# Changes to a nanobody against an ACT domain-containing protein

The target is an ACT domain-containing protein from a freshwater metagenome.

Target sequence: MRSIGEAKTSYYLNLKVSDESGVLAAISNEFAKHDVSIQAVRQDGEGDAASLIIRTHEAPESRLRATVEALESMTAVREVLGVMRVEGAGA

Starting nanobody, numbered sequentially rather than by an antibody scheme: QVQLVESGGGLVQPGGSLRLSCAASGSIGSIVLVGWYRQAPGEQRESVASMQDDGSTNYADSVKGRFTISRDNAKNTVALQMNSLKPEDTAVYYCHAFIWRGDPLLQYWGQGTQVTVSS

Modelled complex:
């Protein structure tokens, strides 16, 4: 039986990030290390309330979870505010 | 739709040089971040060099002093000059960009160009 970690899905992530240049590059590199492709990024809010909303392309659940864990330990990422699995993500 | 196309890859001897180029088809809009990644077989894809919209650059430690990212405004392209190449630089190199064309900010990848450093 194939484990749930091998099933493909996509995530919406809500990340509170530091207000520095280079944050997007650092986050993008972390996703790439786990072979998880970012589809889109949207900034939500301004200043200290600002966050990045990131939608991923489909990837194995295990890689998505590993990516989230790595993001939680990055200095550029102050907090992972939310993780949502996207049902019925397209090809 | 934006599509990134790489060129300039190939086979080169250790110590040699290559220049990669990346051209965008369609409107290249407001580029927020552009750069190069690479991936060798069985390894993770890694950032090699990047340039932000303010012109600041960042390089992986393994390529500092050997690789230079630049933008050619006359040709509307982004290039990676790779000098003093080592066998460890063998990989598929991907052009990468975040481009603003209205909300949201979208990520784009090229299809990749092979660089092989072999004696």
């Amino acid at each position: 039986m194939r484990s749930i970690g091998e099933a493909k899905t996509s995530y919406y992530l809500n990340l509170k990030v530091s207000d520095e240049s280079g944050v997007l590059a650092a986050i993008s590199n972390e996703f790439a290390k786990h072979d998880v492709s970012i589809q889109a990024v949207r900034q939500d809010g301004e200043g200290d309330a600002a966050s990045l909303i990131i939608r991923t392309h489909e990837a194995p659940e295990s890689r998505l979870r590993a990516t989230v864990e790595a993001l939680e330990s990055m200095t550029a990422v102050r907090e992972v505010l939310g993780v949502m699995r996207v049902e019925g993500a397209g090809a | 739709q934006v599509q990134l196309v790489e060129s300039g890859g190939g086979l080169v001897q250790p110590g040699g040089s290559l220049r990669l180029s990346c051209a965008a088809s369609g409107s290249i809009g407001s580029i927020v971040l552009v750069g190069w990644y690479r991936q060798a077989p069985g390894e993770q894809r890694e950032s090699v060099a990047s340039m932000q919209d303010d012109g600041s650059t960042n390089y992986a430690d393994s390529v500092k002093g050997r690789f230079t990212i630049s933008r050619d405004n006359a040709k509307n392209t982004v290039a990676l000059q790779m000098n003093s190449l080592k066998p460890e630089d063998t990989a598929v190199y991907y052009c990468h960009a975040f481009i603003w064309r209205g909300d949201p900010l979208l990520q784009y990848w090229g299809q990749g160009t092979q660089v092989t450093v072999s004696s």

All structures and effects on binding here are computed predictions, not measurements.

## Trp100 to Arg

Trp100 to Arg improves predicted binding. Neither side chain at this CDR3 position holds a steady contact with the target. Elsewhere, binder Asp103 loses its salt bridge to target Arg42, and binder Pro104 and Gln107 ease away from target Ala40 and Ile38. The contacts do not explain the gain. Arg100 is carried forward in the new running best.

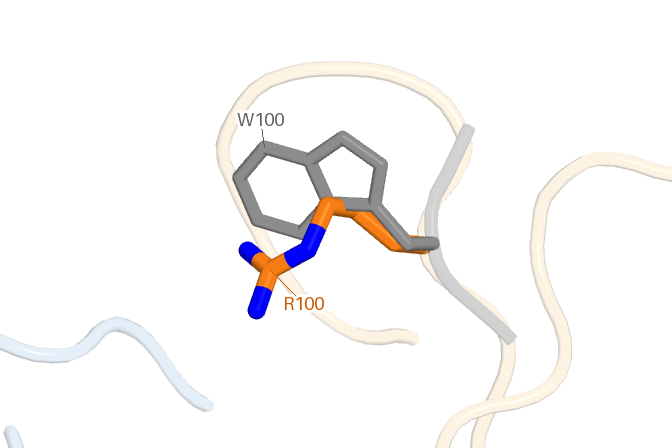
Trp100 to Arg, with no target residue near enough to draw; close-ups show the old side chain in gray, the new in orange and target residues in blue. Here and below, any dashes link polar atoms that lie close in one sampled model; only those that persist from model to model count as bonds in the text.

## Phe98 to Tyr

Predicted binding for the Phe98 to Tyr variant seems far weaker than for the running best. In CDR3, Phe98 nestles among target Leu24, Ser28, Ile38 and Val41, a mostly nonpolar patch between helix and strand. With Tyr, no reliable complex emerges. The added hydroxyl may lack both room and a hydrogen-bond partner there. Phe98 stays.

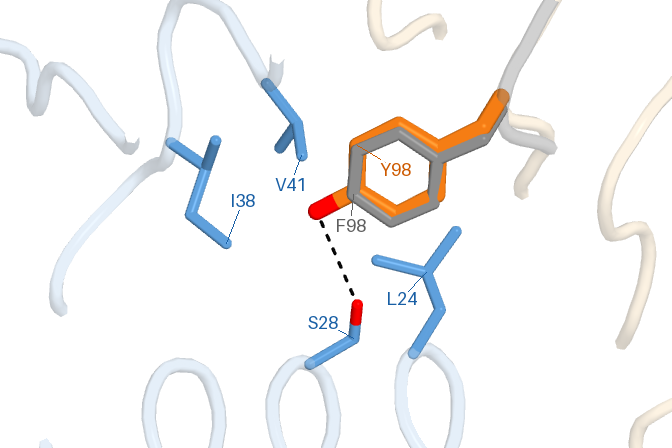
Phe98 to Tyr, with target Leu24, Ser28, Ile38 and Val41.

## Leu106 to Pro

Basically, Leu106 to Pro pushes predicted binding sharply downward. This CDR3 leucine rests on Ala40 in the target's strand, and the proline variant has no dependable placement. Proline restricts the backbone, which could disturb the hydrogen bonding between neighboring binder Leu105 and target Val41. The change is dropped.

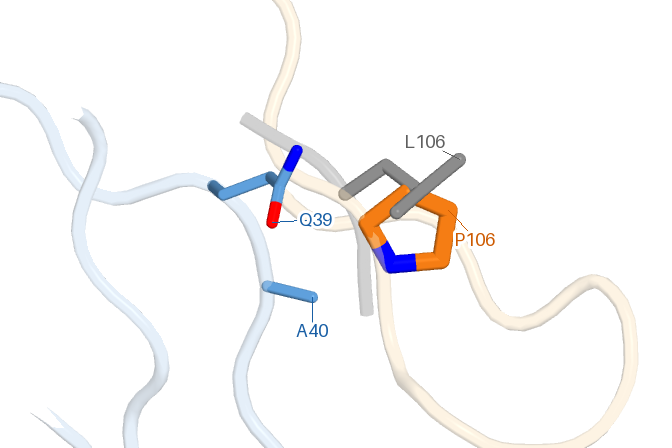
Leu106 to Pro, with target Gln39 and Ala40.

## Leu33 to Phe

Leu33 to Phe greatly weakens predicted binding. Leu33, in CDR1, lies against Leu24 and Ala25 of the target's helix. With Phe, the nanobody's position becomes uncertain. Both residues are hydrophobic, so the likely problem is the size and shape of the ring. Leu33 stays.

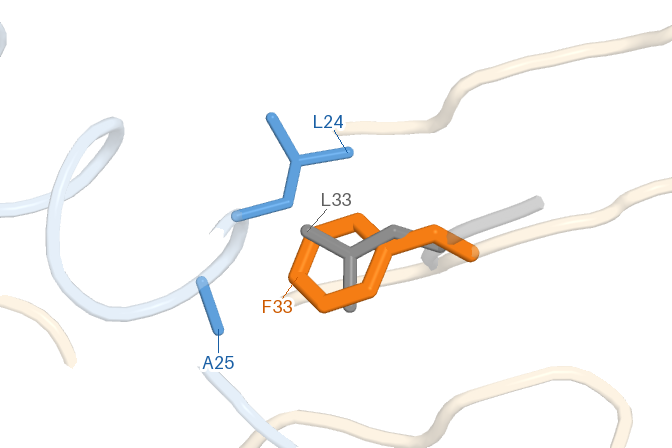
Leu33 to Phe, overlaid on the earlier design's pose, with target Leu24 and Ala25.

## Gln52 to Asp

Predicted binding for the Gln52 to Asp variant seems about level with the running best. From CDR2, Gln52 hydrogen-bonds to Ser21 and the Gly22 backbone in a target loop. The shorter Asp keeps only the Gly22 bond, while binder Pro104 and Gln107 settle back onto target Ala40 and Ile38. The Ser21 bond looks dispensable, or else is offset by that packing. Gln52 is retained.

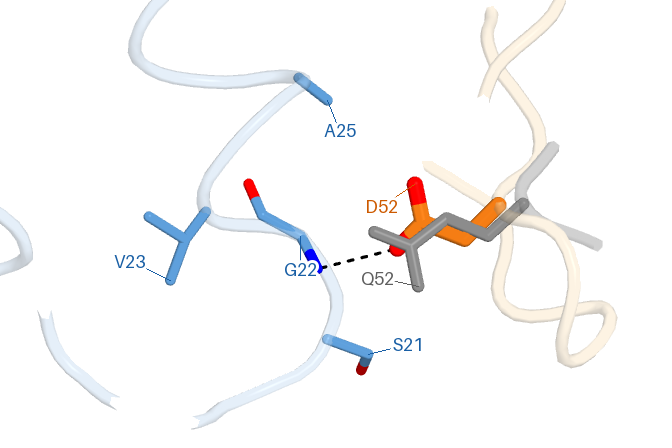
Gln52 to Asp, with target Ser21, Gly22, Val23 and Ala25.

## Gln107 to Val

Basically, Gln107 to Val leaves predicted binding about where it was. This CDR3 glutamine hydrogen-bonds to the backbone of target Ile38. Val, which suits strands, instead packs against target Ile38 and Gln39 and pairs its backbone with that of Gln39. Binder Pro104 also meets target Ala40.

In the framework, however, Gln44 lets go of target Lys33, and Ser47 loses its hydrogen bond to target Asn29. Gains along the strand may cancel losses along the helix. Gln107 stays.

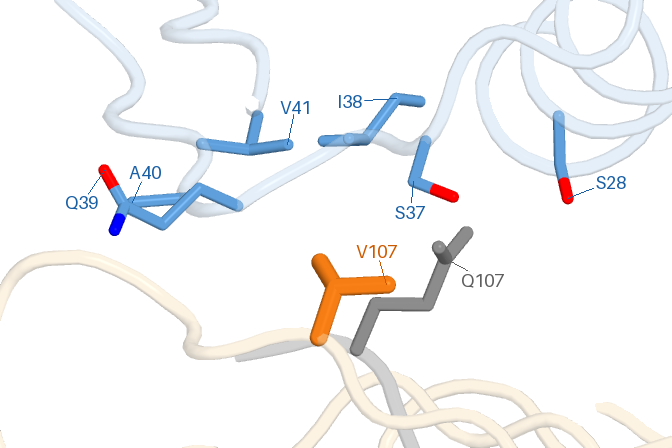
Gln107 to Val, with target Ser28, Ser37, Ile38, Gln39, Ala40 and Val41.

## Phe98 to Thr

Phe98 to Thr severely weakens predicted binding. The ring's contacts with target Leu24, Ser28, Ile38 and Val41 give way to an unresolved binding mode. Small, polar Thr probably cannot fill the space between these residues. The running best is unchanged.

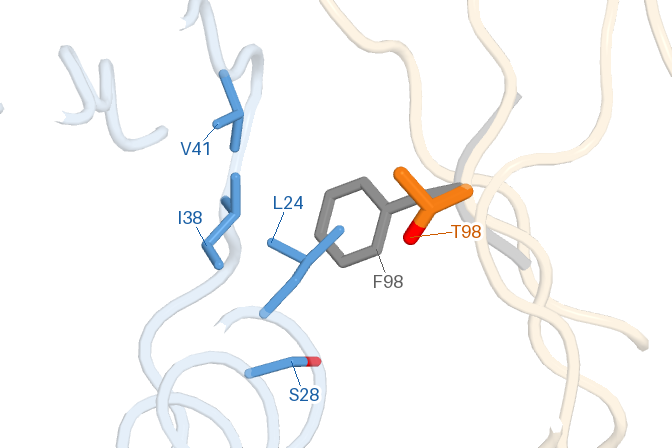
Phe98 to Thr, overlaid on the earlier design's pose, with target Leu24, Ser28, Ile38 and Val41.

## Gln107 to Tyr

Predicted binding for the Gln107 to Tyr variant seems weaker than for the running best. Tyr trades the hydrogen bond to target Ile38 for packing on that residue and a backbone bond with target Gln39. Binder Tyr37 gains hydrogen bonds to target Asn29 and the Ser28 backbone, and binder Arg45 forms a salt bridge with target Asp35.

Meanwhile, binder Ser47 leaves target Asn29, and binder Gln44 stops packing against target Lys33. Val causes similar losses without a penalty, so the bulkier ring may be shifting the framework into a poorer fit. The change is dropped.

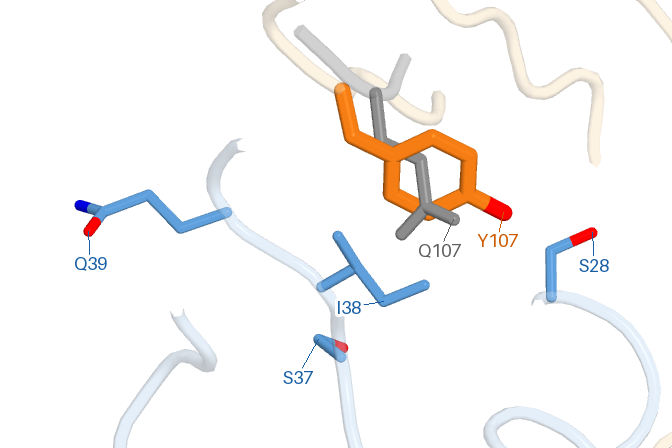
Gln107 to Tyr, with target Ser28, Ser37, Ile38 and Gln39.

## Leu105 to Phe

Basically, Leu105 to Phe moves predicted binding very little. In CDR3, Leu105 lies against target Val41, and their backbones hydrogen-bond. Phe preserves both interactions and also reaches target Leu24. There appears to be room for a larger hydrophobic group, but no clear reward. Leu105 stays.

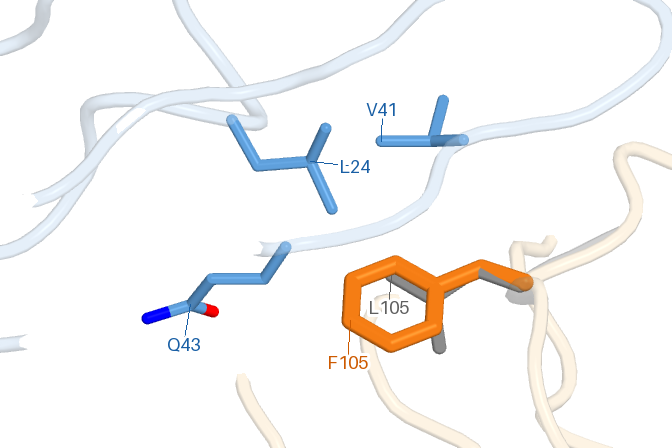
Leu105 to Phe, with target Leu24, Val41 and Gln43.

## Ser50 to Ala, Asp54 to Gly and Gln107 to Arg

Together, Ser50 to Ala, Asp54 to Gly and Gln107 to Arg greatly weaken predicted binding. In CDR2, Ser50 only grazes target Ala25 and Asp54 grazes target Ser21, while Gln107 bonds to the target's Ile38 backbone. The variant yields no trustworthy arrangement. Gly could loosen CDR2, or the long, charged Arg could fit poorly, but the effects cannot be separated. None is kept.

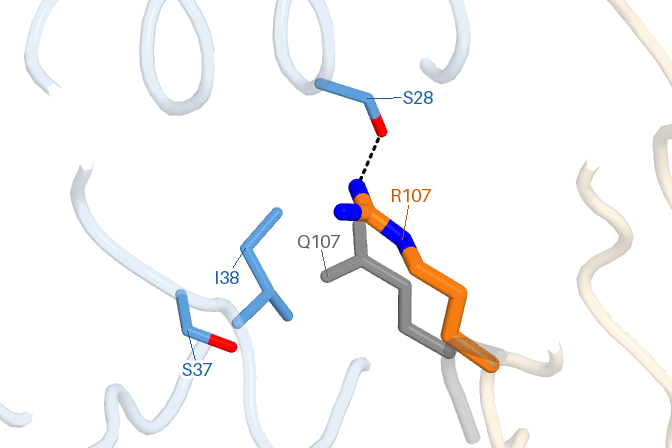
Gln107 to Arg, with target Ser28, Ser37 and Ile38.

## Phe98 to Val

Predicted binding for the Phe98 to Val variant seems far weaker than for the running best. Val is nonpolar but probably too short to span target Leu24, Ser28, Ile38 and Val41, and no convincing complex forms. Taken with Tyr and Thr, this suggests the site needs both the bulk of Phe and its nonpolar tip. Phe98 stays.

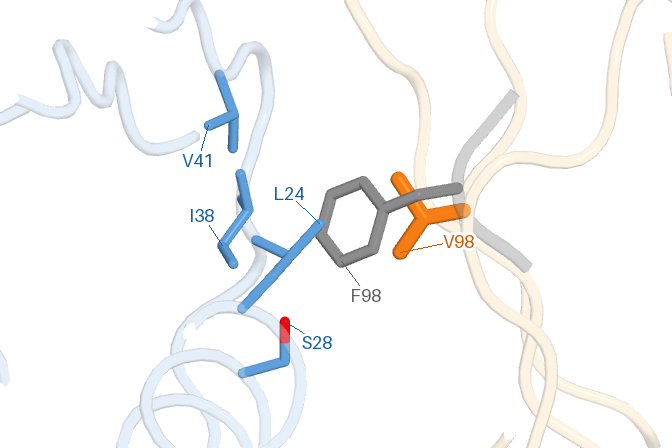
Phe98 to Val, with target Leu24, Ser28, Ile38 and Val41.

## Leu106 to Phe

Basically, Leu106 to Phe pushes predicted binding upward. Like Leu, Phe rests on target Ala40, and neighboring binder Gln107 now packs against target Ile38. Alanine's tiny side chain leaves room for a broad ring, which may cover the strand better without constraining the backbone as proline does. Phe106 joins Arg100 in the running best.

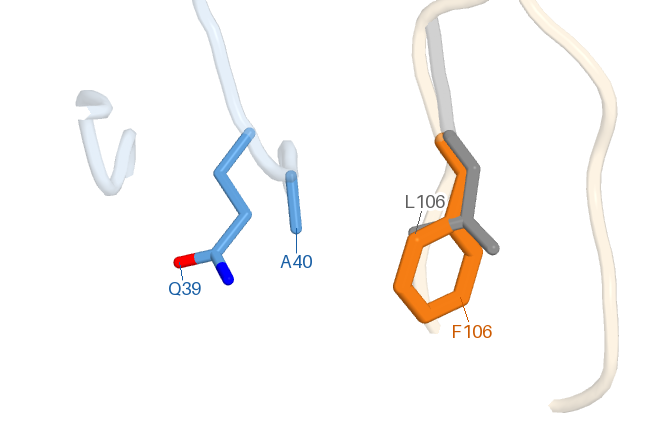
Leu106 to Phe, with target Gln39 and Ala40.

## Ser50 to Arg

Ser50 to Arg weakens predicted binding. Where this CDR2 serine just brushes target Ala25, Arg presses against it and hydrogen-bonds to its backbone. Framework Trp109 also reaches target Ala32. However, binder Gln52 loses its bond to target Gly22, and binder Ser47 no longer packs against target Asn29. The long side chain may make its contacts by displacing its neighbors. Ser50 stays.

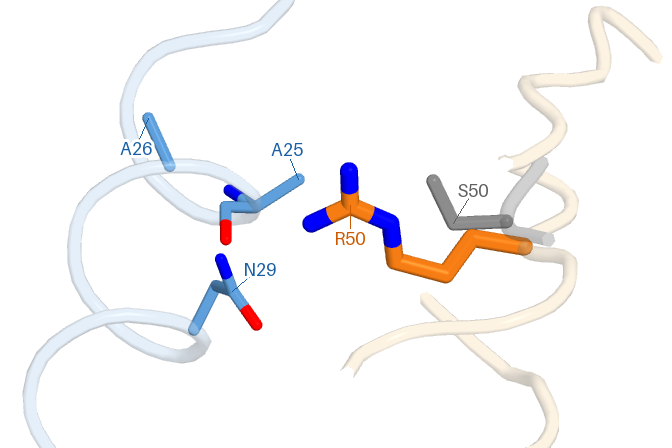
Ser50 to Arg, with target Ala25, Ala26 and Asn29.

## Leu33 to Phe, with Phe106 present

Predicted binding for this Leu33 to Phe variant seems far weaker than for the running best. Replacing the leucine that meets target Leu24 and Ala25 again leaves the complex poorly defined. Phe106 does not compensate, consistent with a local problem of fit at the helix. Leu33 stays.

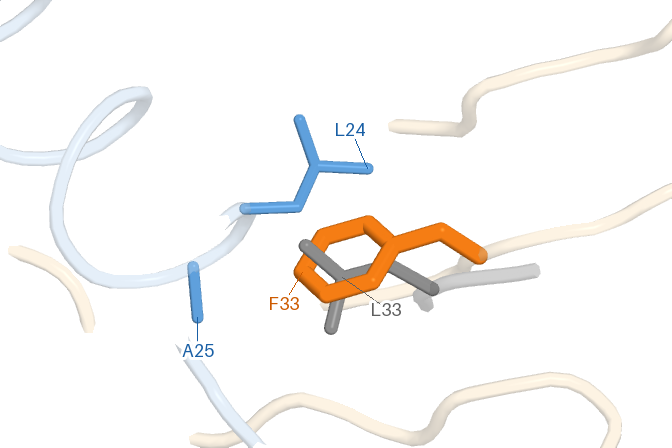
Leu33 to Phe, with target Leu24 and Ala25.

## Leu33 to Tyr, Ser56 to Thr and Pro104 to Lys

Basically, Leu33 to Tyr, Ser56 to Thr and Pro104 to Lys together push predicted binding steeply downward. Beforehand, Leu33 sits against target Leu24 and Ala25, CDR2 Ser56 skims target Ser21, and CDR3 Pro104 skims target Ala40, Val41 and Arg42. Afterward, the nanobody cannot be placed with confidence. Another ring at position 33 is a plausible cause, though Lys near target Arg42 could also be unfavorable. No change is isolated, and none is kept.

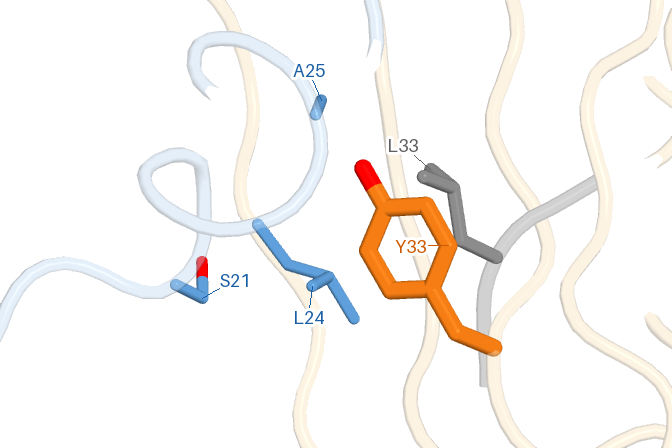
Leu33 to Tyr, with target Ser21, Leu24 and Ala25.

## Asp103 to Gly, Pro104 to Glu and Leu105 to Met

Together, Asp103 to Gly, Pro104 to Glu and Leu105 to Met improve predicted binding. In the running best, Asp103 again has a salt bridge to target Arg42, which Gly reduces to a faint contact. Glu104, like Pro, only skirts target Ala40, Val41 and Arg42. Met105 keeps the backbone bond to target Val41 and packs against it, which Leu105 no longer does in the running best.

Binder Trp109 gains contact with target Ala32, while binder Tyr37 loses its hydrogen bond to target Ser28 and binder Phe98 its packing there. A more flexible CDR3 may settle better along the strand, with Glu keeping a negative charge near target Arg42. No single change can take the credit, and all three are carried forward.

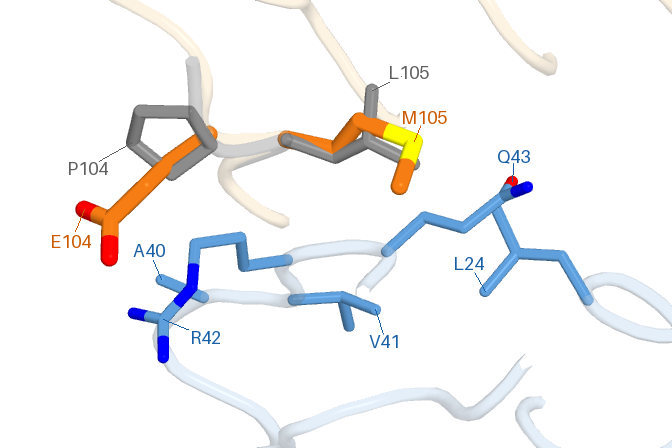
Leu105 to Met and Pro104 to Glu, with target Leu24, Ala40, Val41, Arg42 and Gln43.

## Gln52 to Thr, Glu104 to Pro and Met105 to Leu

Predicted binding for the variant with Gln52 to Thr, Glu104 to Pro and Met105 to Leu seems far weaker than for the running best. Thr52 loses the hydrogen bonds to target Ser21 and Gly22, remaining only loosely near Ser21. Pro104 just grazes target Val41, and Leu105 makes the same contacts as Met. Binder Gln107 loses a backbone bond with target Gln39 that the running best has.

Asp52 keeps the Gly22 bond and is tolerated, so losing that bond may matter. Restoring Pro104 and Leu105 beside Gly103 could also contribute. All three changes are dropped.

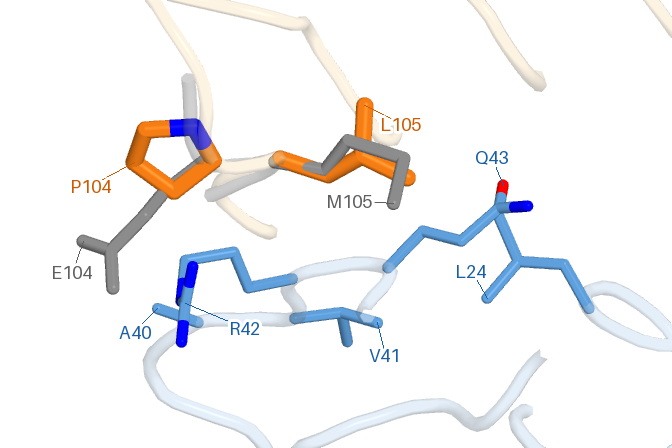
Met105 to Leu and Glu104 to Pro, with target Leu24, Ala40, Val41, Arg42 and Gln43.

## Val32 to Lys, Leu33 to Pro and Ser56 to Gly

Basically, Val32 to Lys, Leu33 to Pro and Ser56 to Gly together push predicted binding far downward. CDR1 Val32 lightly touches target Leu24, Leu33 covers target Leu24 and Ala25, and Ser56 lightly touches target Ser21. The variant has no well-defined bound position. Lys brings charge to a nonpolar patch, Pro may distort CDR1, and Gly may loosen CDR2, but their shares are unknown. None is kept.

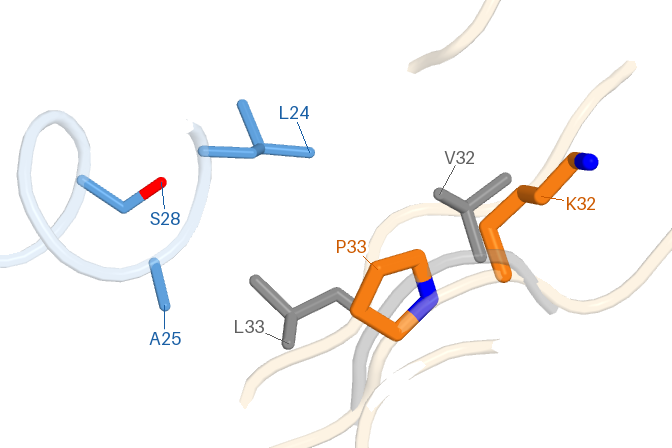
Leu33 to Pro and Val32 to Lys, overlaid on the earlier design's pose, with target Leu24, Ala25 and Ser28.

## The final design

The best design overall carries Arg100, Gly103, Glu104, Met105 and Phe106, all in CDR3. Its interface is modelled with confidence, and it is predicted to bind far better than the starting nanobody.

Final sequence: QVQLVESGGGLVQPGGSLRLSCAASGSIGSIVLVGWYRQAPGEQRESVASMQDDGSTNYADSVKGRFTISRDNAKNTVALQMNSLKPEDTAVYYCHAFIRRGGEMFQYWGQGTQVTVSS

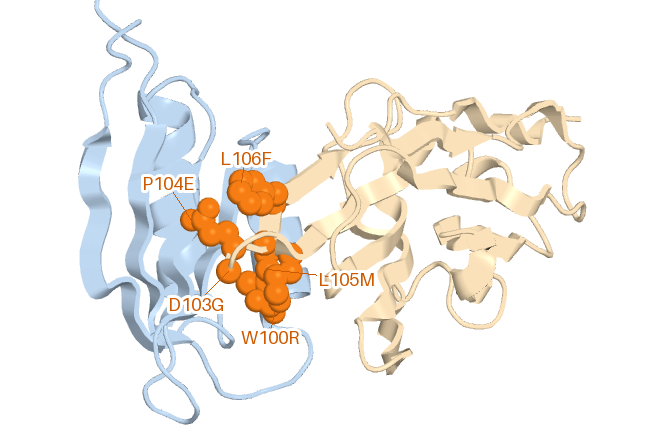
The whole final complex, with the target in pale blue, the binder in pale orange and side chains that differ from the start as orange spheres.

## What this target wants from a binder

The predictions favor a closely fitted hydrophobic center, with binder Phe98 against target Leu24, Ile38 and Val41, and binder Leu33 against target Leu24 and Ala25. Every variant that replaces either fares far worse.

Along the target's strand, they favor backbone hydrogen bonds from binder positions 105 and 107 to Val41 and Gln39. Position 105 accepts hydrophobic Leu, Phe or Met, position 106 does best with Phe over target Ala40, and position 107 takes Gln or Val. Gly103, Glu104 and Met105 are favored as a set, even without a salt bridge to target Arg42. Arg100 is favored for reasons the contacts do not reveal.

Around this center, framework Tyr37, Gln44, Ser47 and Trp109 meet the target's helix at Asn29, Ala32 and Lys33, though none is varied here. Position 52 appears to suit a polar side chain that bonds to the target's Gly22 backbone.

The predictions argue against rings at binder position 33, smaller or hydroxyl-bearing residues at 98, Pro at 106, Tyr at 107 and Arg at 50. The last two show that new contacts can accompany weaker predicted binding when existing ones are lost.